The nanobody covered a surface of the target built mainly from β-strands, bordered by an N-terminal loop and a short helix. The target was a DUF7693 domain-containing protein from Pseudomonadaceae. Every structure and effect reported here was predicted by computation, not measured.

Target sequence: MNQPAANVTNLPAREVYQRLKDVCLGTATARRHGQQNWNDVHSGLVTIDIDGWLITLNKEAGALDYCAACTTPDGRHSDMHSWAERGTDPLELLSVWERGRLEAVLETLR

Starting nanobody: QVQLVETGGGLVQPGGSLRLSCTASGFTDGLFPMTWYRQAPGKQRELVAVITSGGNITNYTDSVRGRFTISRDNTKNMVYLQMNSLKPEDTAVYYCNVAGSFSWGQGTQVTVSS

Backbone model:
């Protein structure tokens, strides 16, 4: 069976937020993507892998800043250009405690 | 700082083909998805195609599916858009983007007219 072609733009910020929240809750596993290590980047974009979801996050001065892009295993894609138009990036939907938990997880990626 | 240079646009008749190229520099290629966007006069910029860092997943907006093919060559920091069966509604300036970056190139004009 061929992978069905999902609408490329049907990936709202709240769905990406839920994937990030799943990492905070321990129901999804985050891993580093490629050779990139979260701890080695002080400022800039870092891509992580959450159970096949590729999520590009921006760090600024060592801290989690915003979610730049996400591509799902079924080929859906959204990025800051789409989310900013609708007024919310996925990280803005996390509570302060969820952000702190996410940062702690990112610091331990292997 | 990402620098993007799009080439390959031109004037073609309906049913024709063009191959767009994008050179991206200023970042580590192969770590980020790459996208093509287009903007027709008087319209908002719209996503056309995406390709993952490894090239294993591609997707397209419905209006170009089956006609356009995105690909990449990470050894050359190049991303391509093969455009076949072109229609007048494909007329636009085409831009590539490193997904999520705020940097844009000047784009390349594609005009499909008889």
């Amino acid at each position: 069976m061929n992978q069905p072609a999902a609408n490329v733009t049907n990936l709202p910020a709240r769905e990406v937020y839920q994937r990030l929240k799943d990492v905070c809750l321990g129901t999804a596993t985050a891993r580093r993507h490629g050779q990139q290590n979260w701890n080695d980047v002080h400022s800039g974009l870092v891509t992580i892998d959450i159970d096949g979801w590729l999520i590009t996050l921006n760090k600024e001065a060592g801290a989690l800043d915003y979610c730049a892009a996400c591509t799902t295993p079924d080929g859906r894609h959204s990025d800051m250009h789409s989310w900013a138009e609708r007024g919310t990036d996925p990280l803005e939907l996390l509570s302060v405690w969820e952000r702190g938990r996410l940062e702690a997880v990112l610091e331990t990626l292997r | 700082q990402v620098q993007l240079v799009e080439t390959g646009g031109g004037l073609v008749q309906p049913g024709g083909s063009l191959r767009l190229s994008c050179t991206a520099s200023g970042f580590t290629d192969g770590l980020f998805p790459m996208t093509w966007y287009r903007q027709a006069p008087g319209k908002q910029r719209e996503l056309v195609a995406v390709i993952t860092s490894g090239g294993n997943i591609t997707n397209y907006t419905d209006s170009v599916r089956g006609r356009f093919t995105i690909s990449r060559d990470n050894t050359k920091n190049m991303v391509y858009l093969q455009m076949n069966s072109l229609k007048p509604e494909d007329t636009a300036v085409y831009y590539c983007n490193v997904a999520g970056s705020f940097s844009w190139g000047q784009g390349t004009q594609v005009t499909v007219s008889s």

Numbering is sequential along each chain, rather than by an antibody scheme. All substitutions were in the binder, and each variant was built on and compared with the incumbent, the best design up to that point.

## Variant 1: N59G

N59 in CDR2 hydrogen-bonded to the backbone of target A6 and G75 and packed against V8 and G75. With glycine there, the design ranked lower. G59 only grazed these residues, and a new backbone bond from binder Y60 to target V8 apparently did not make up for the missing amide.

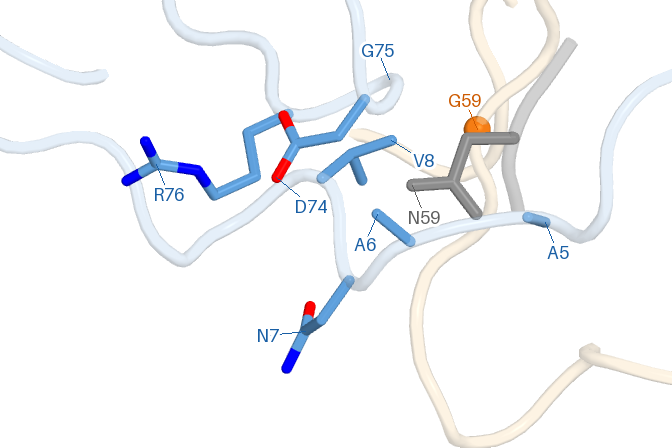
N59G near target A6, V8 and G75, with the old side chain gray, the new residue orange and the target blue. Dashes in these pictures mark polar contacts in a single prediction; the text goes by what most predictions agree on, which may be fewer bonds.

## Variant 2: F32M and G100R

F32 in CDR1 lay against target L45 and T56, while G100 in CDR3 skimmed several residues, including A68 and A69. The variant ranked far lower and could not be placed confidently. Arginine may have been too large for the glycine's space, but the two effects were not separated.

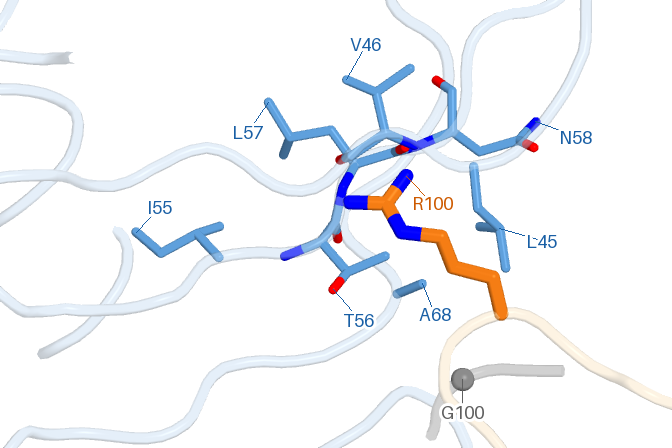
G100R overlaid on the earlier pose, near target L45, T56 and A68.

## Variant 3: V50P and A99L

V50 in CDR2 rested on target H77, and A99 in CDR3 brushed A69, H77 and D79. This pair ranked far lower, with no reliable pose. Proline could have distorted the binder's strand, or leucine could have crowded the interface.

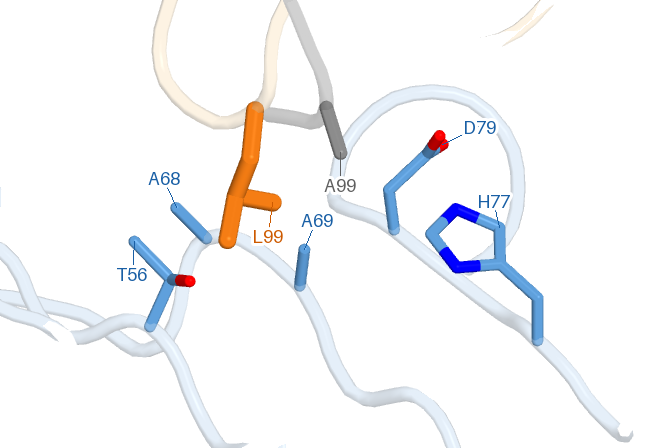
A99L overlaid on the earlier pose, near target A69, H77 and D79.

## Variant 4: N59R

Arginine replaced the CDR2 asparagine that bridged target A6, V8 and G75. The design ranked lower. R59 kept only the G75 interactions, and binder T35, L47 and I57 each lost a contact. Like glycine, it apparently could not hold both parts of the target as the short amide had.

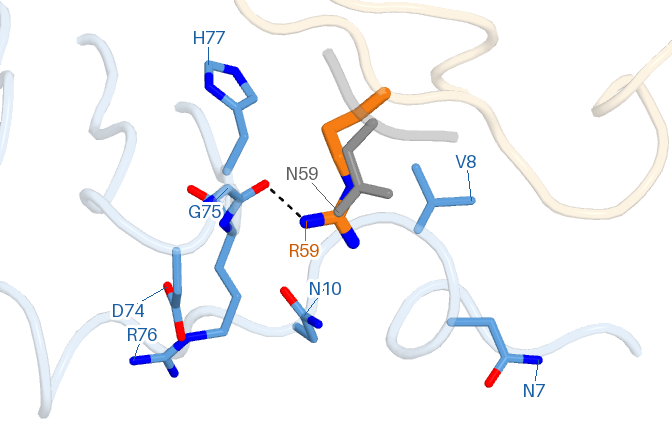
N59R near target V8, G75 and H77.

## Variant 5: S53D

S53 in CDR2 hydrogen-bonded to target H33. Aspartate ranked higher, and this variant became the incumbent. D53 kept the bond and also packed against the histidine, plausibly because a carboxylate reaches farther and pairs well with an imidazole. The Y60 backbone bond to target V8 appeared, while binder L31 stopped packing on target Q36.

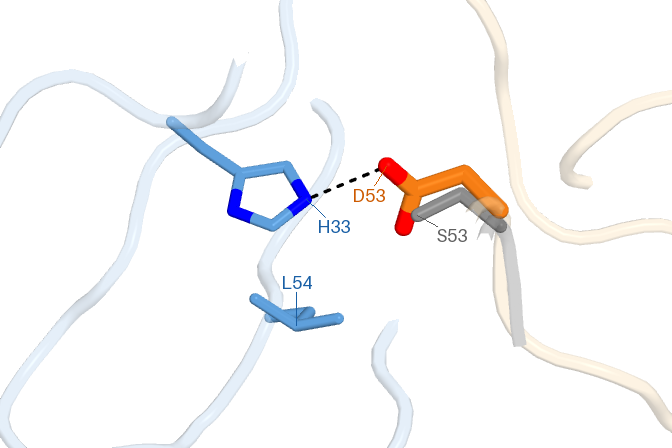
S53D near target H33 and L54.

## Variant 6: V50Q

In the incumbent, V50 of CDR2 packed against target V8 and H77. Glutamine ranked far lower and left the pose uncertain. A longer, polar side chain probably fitted poorly in a space suited to compact valine.

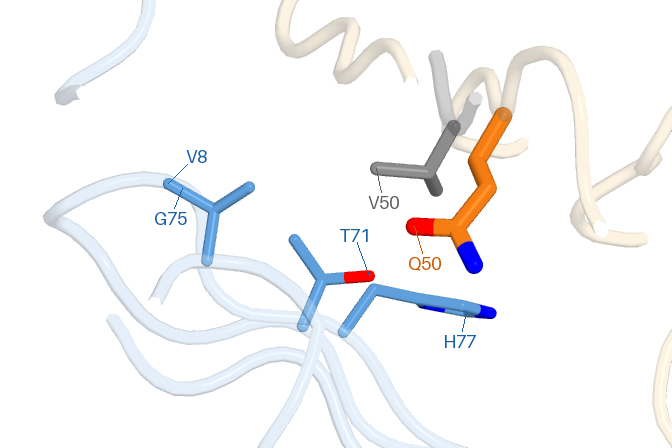
V50Q near target V8 and H77.

## Variant 7: V50L and I57N

Both substitutions were in CDR2, where V50 met target V8 and H77 and I57 lay on P73. Together they ranked far lower, and no dependable pose emerged. Extra bulk at 50 or lost hydrophobic packing at 57 could each have contributed.

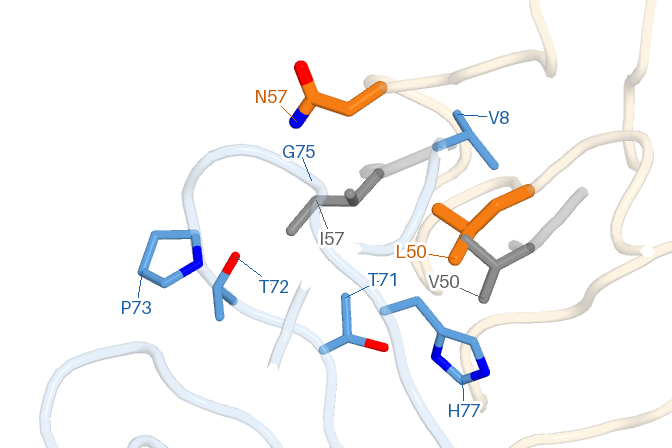
V50L and I57N near target V8, P73 and H77.

## Variant 8: S101D and F102L

In CDR3, the backbone of S101 bonded to target H81, and F102 packed against Y66 and M80. The variant ranked about level with the incumbent, which was retained. D101 preserved the bond, which needs no particular side chain, and L102 kept M80 but not Y66.

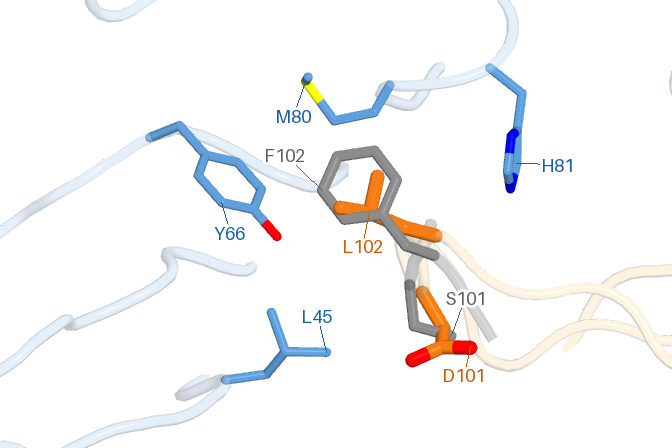
S101D and F102L near target Y66, M80 and H81.

## Variant 9: F32V and P33V

In CDR1, F32 contacted target Q36, L45 and T56, while P33 only brushed T47, T56 and T71. The pair ranked higher and was carried forward. V32 packed on target H33 and T47 instead, and V33 made only light contacts. The loop may have settled better with a smaller residue and no proline, even though the backbone bonds from binder Y60 and S101 were lost.

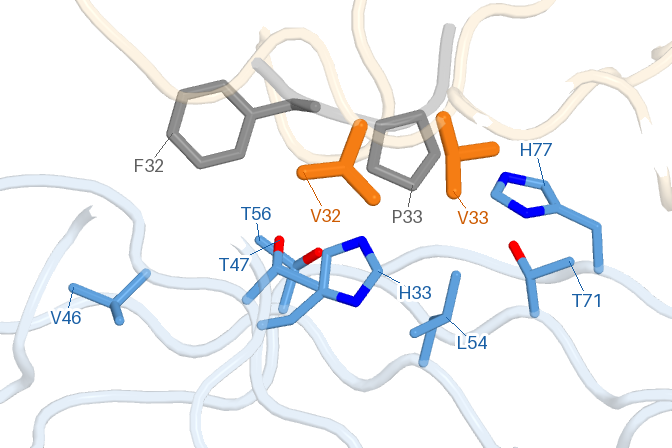
F32V and P33V near target H33, T47, L54 and T56.

## Variant 10: A99F and F102Q

Within CDR3, A99 lightly touched target L45, T56, A69 and H77, and F102 packed on Y66, M80 and H81. This variant ranked far lower. F99 pressed against target L54, T56, A69, C70 and H77, while Q102 kept only H81. Crowding at 99 or the loss of nonpolar contact at 102 may have outweighed the added packing.

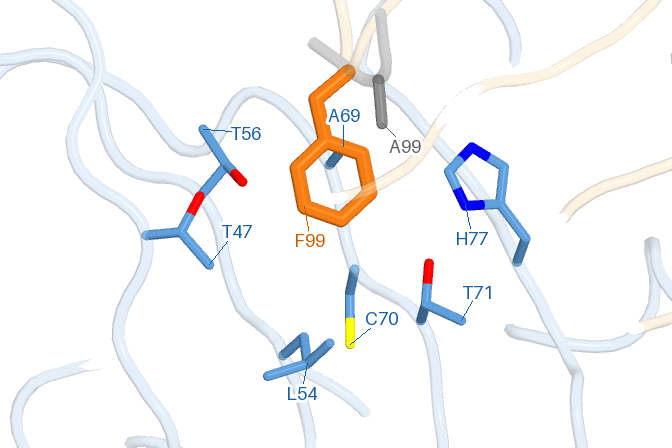
A99F near target L54, T56, A69 and H77.

## Variant 11: I57T and G100D

I57 in CDR2 lay on target P73, and G100 in CDR3 skimmed L45, A68 and A69. The combination ranked lower. T57 only grazed P73, D100 found no stable partner, and binder F102 lost target Y66. Either polar residue may have been ill suited to its largely nonpolar surroundings.

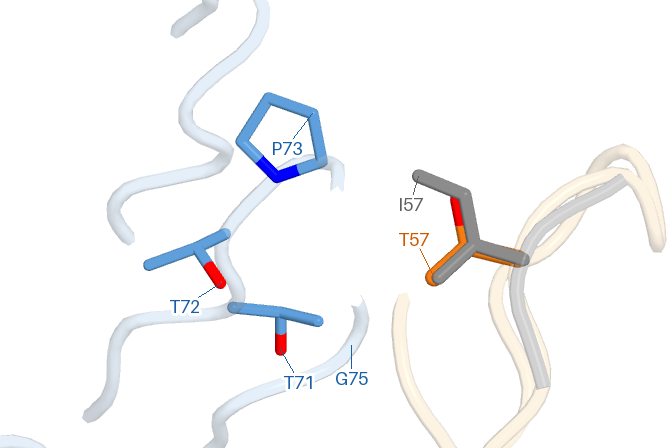
I57T near target T72, P73 and G75.

## Variant 12: G30D

G30 in CDR1 had no persistent contact with the target. Aspartate left the ranking essentially unchanged and was not kept. It merely brushed target Q36, suggesting a peripheral position.

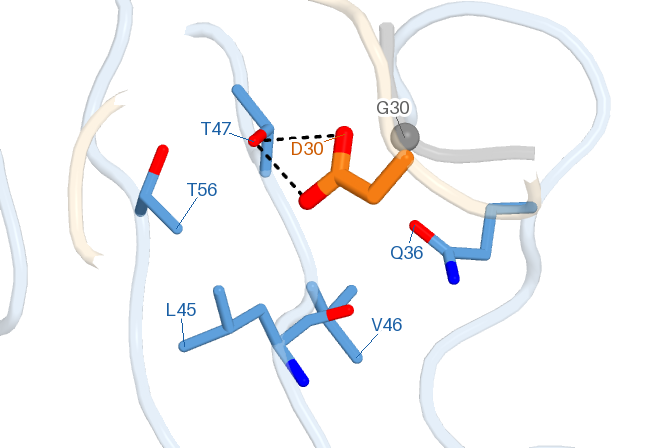
G30D near target Q36, L45 and T47.

## Variant 13: V33Q and T52I

V33 in CDR1 lightly touched target L54, T71 and H77, and T52 in CDR2 packed on L54. The variant ranked higher and became the incumbent. Q33 hydrogen-bonded to target T56 and the L54 backbone and packed on H77, while I52 covered both L54 and T71. Binder D29 engaged target L45, and the Y60 backbone bond returned. An amide reaching polar partners and a larger nonpolar side chain could both have helped.

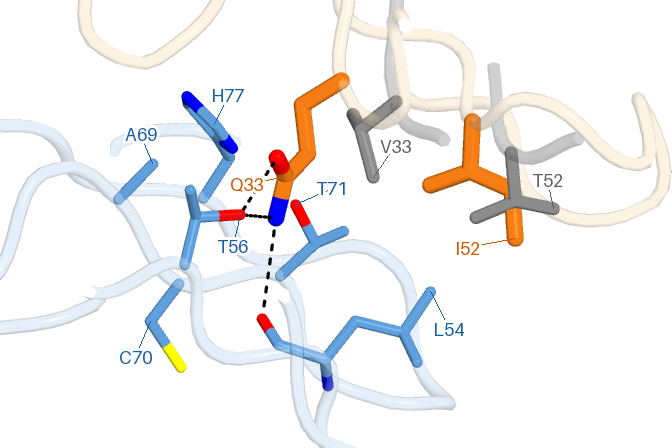
V33Q and T52I near target L54, T56, T71 and H77.

## Variant 14: V50I and A99T

V50 in CDR2 sat against target V8 and H77, and A99 in CDR3 brushed L45 and A69. The pair ranked far lower, with no confident placement. Each substitution added little bulk, suggesting that at least one site was tightly constrained.

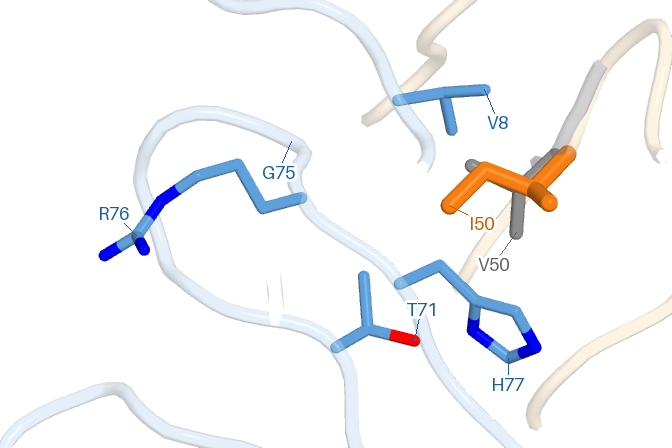
V50I overlaid on the earlier pose, near target V8 and H77.

## Variant 15: D53S

This substitution restored serine in CDR2, where D53 bonded to and packed on target H33. The reversion ranked lower. S53 scarcely reached the histidine, and binder D29 and R65 lost their contacts with target L45 and A5, respectively. This again suggested that aspartate was the better partner for target H33.

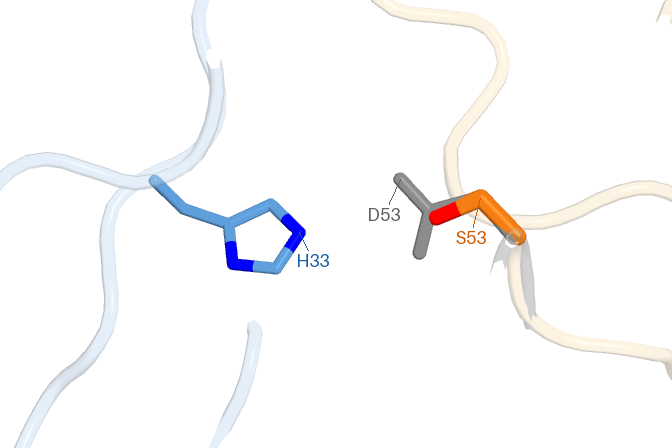
D53S beside target H33.

## Variant 16: Q33I

Q33 in CDR1 bonded to target L54 and T56 and packed on H77. Isoleucine ranked far lower. It made only glancing contacts, binder D29 lost target L45, and binder D53 no longer packed on target H33. This single substitution pointed to the glutamine's hydrogen bonds as an anchor for the loop.

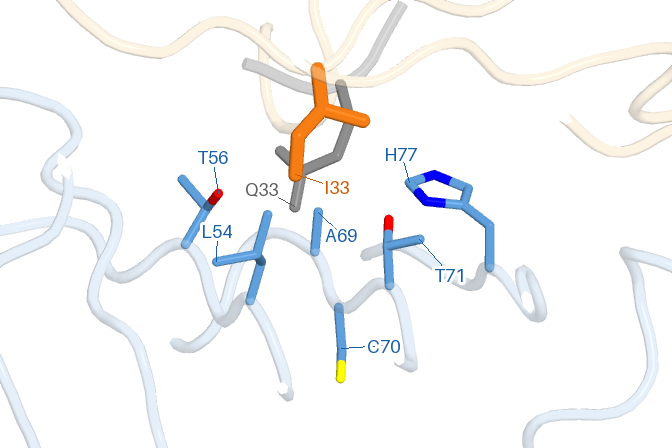
Q33I near target L54, T56 and H77.

## Variant 17: D53H and F102M

D53 in CDR2 engaged target H33, and F102 in CDR3 lay against Y66 and M80. The design ranked far lower. M102 kept both contacts, but H53 made no lasting ones, and binder D29 lost target L45. Removal of the carboxylate was the likelier cause, although it was not isolated here.

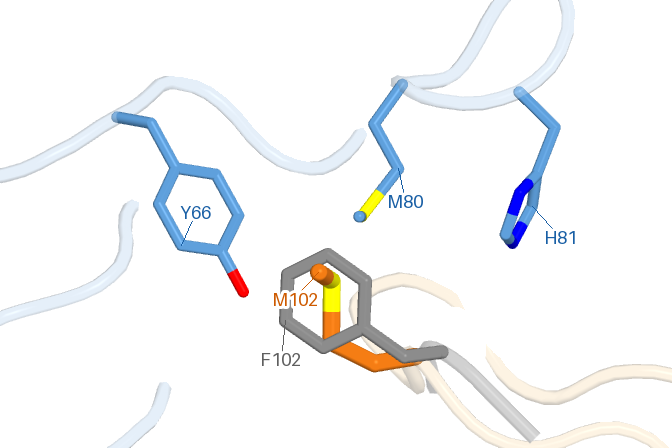
F102M near target Y66, M80 and H81.

## Variant 18: V32F and G54L

V32 in CDR1 packed on target H33 and T47, whereas G54 in CDR2 had no stable target contact. The variant ranked far lower. F32 kept both partners and added target G34, while L54 of the binder engaged nothing. Other contacts shifted, including the loss of binder I52 from target L54. The ring may have displaced CDR1, or CDR2 may have needed glycine's flexibility, but the contacts did not settle the cause.

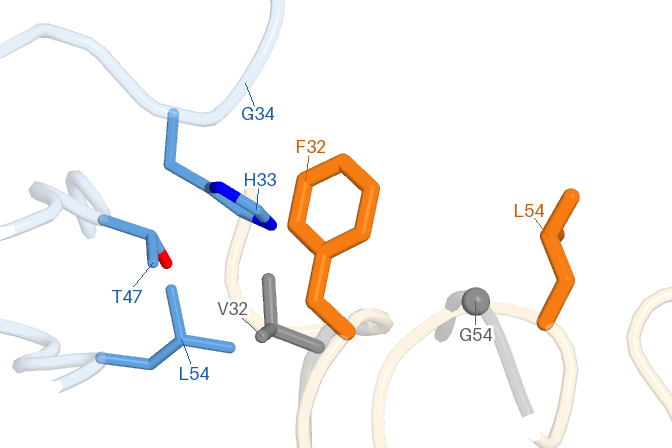
V32F and G54L near target H33, G34, T47 and L54.

## Final design and target preferences

Variant 13 was the best overall. It carried F32V, P33Q, T52I and S53D, ranked far higher than the start and had a confidently predicted interface.

Final nanobody: QVQLVETGGGLVQPGGSLRLSCTASGFTDGLVQMTWYRQAPGKQRELVAVIIDGGNITNYTDSVRGRFTISRDNTKNMVYLQMNSLKPEDTAVYYCNVAGSFSWGQGTQVTVSS

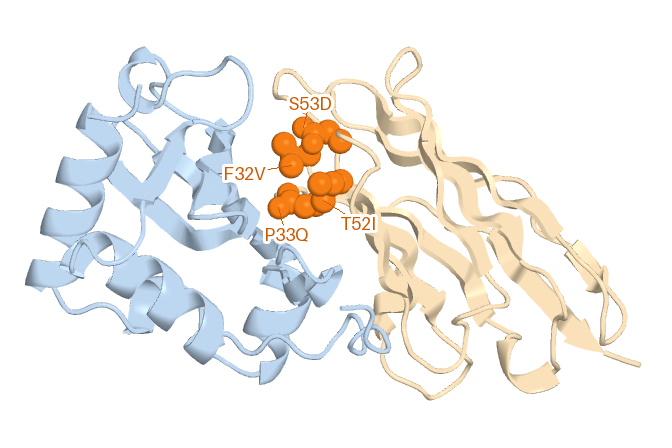
The final complex, with the target pale blue, the binder pale orange and side chains differing from the start as orange spheres.

The predictions favored three polar anchors on the binder: glutamine at 33 for target L54 and T56, aspartate at 53 for target H33, and asparagine at 59 for the target backbone at A6 and G75. They also favored compact valine at 50, against target V8 and H77. Evidence from paired substitutions, which was less direct, supported valine at 32, isoleucine at 52 and 57, and a hydrophobic residue at 102 facing target M80. Binder Y37 and W104 contacted target D79 and H81 but were not varied.

The predictions argued against replacing the polar anchors or V50, and more tentatively against enlarging binder G54, A99 or G100. Acidic residues at 30 and 101 brought no evident gain. Overall, well-placed hydrogen bonds and close-fitting side chains were favored over added bulk.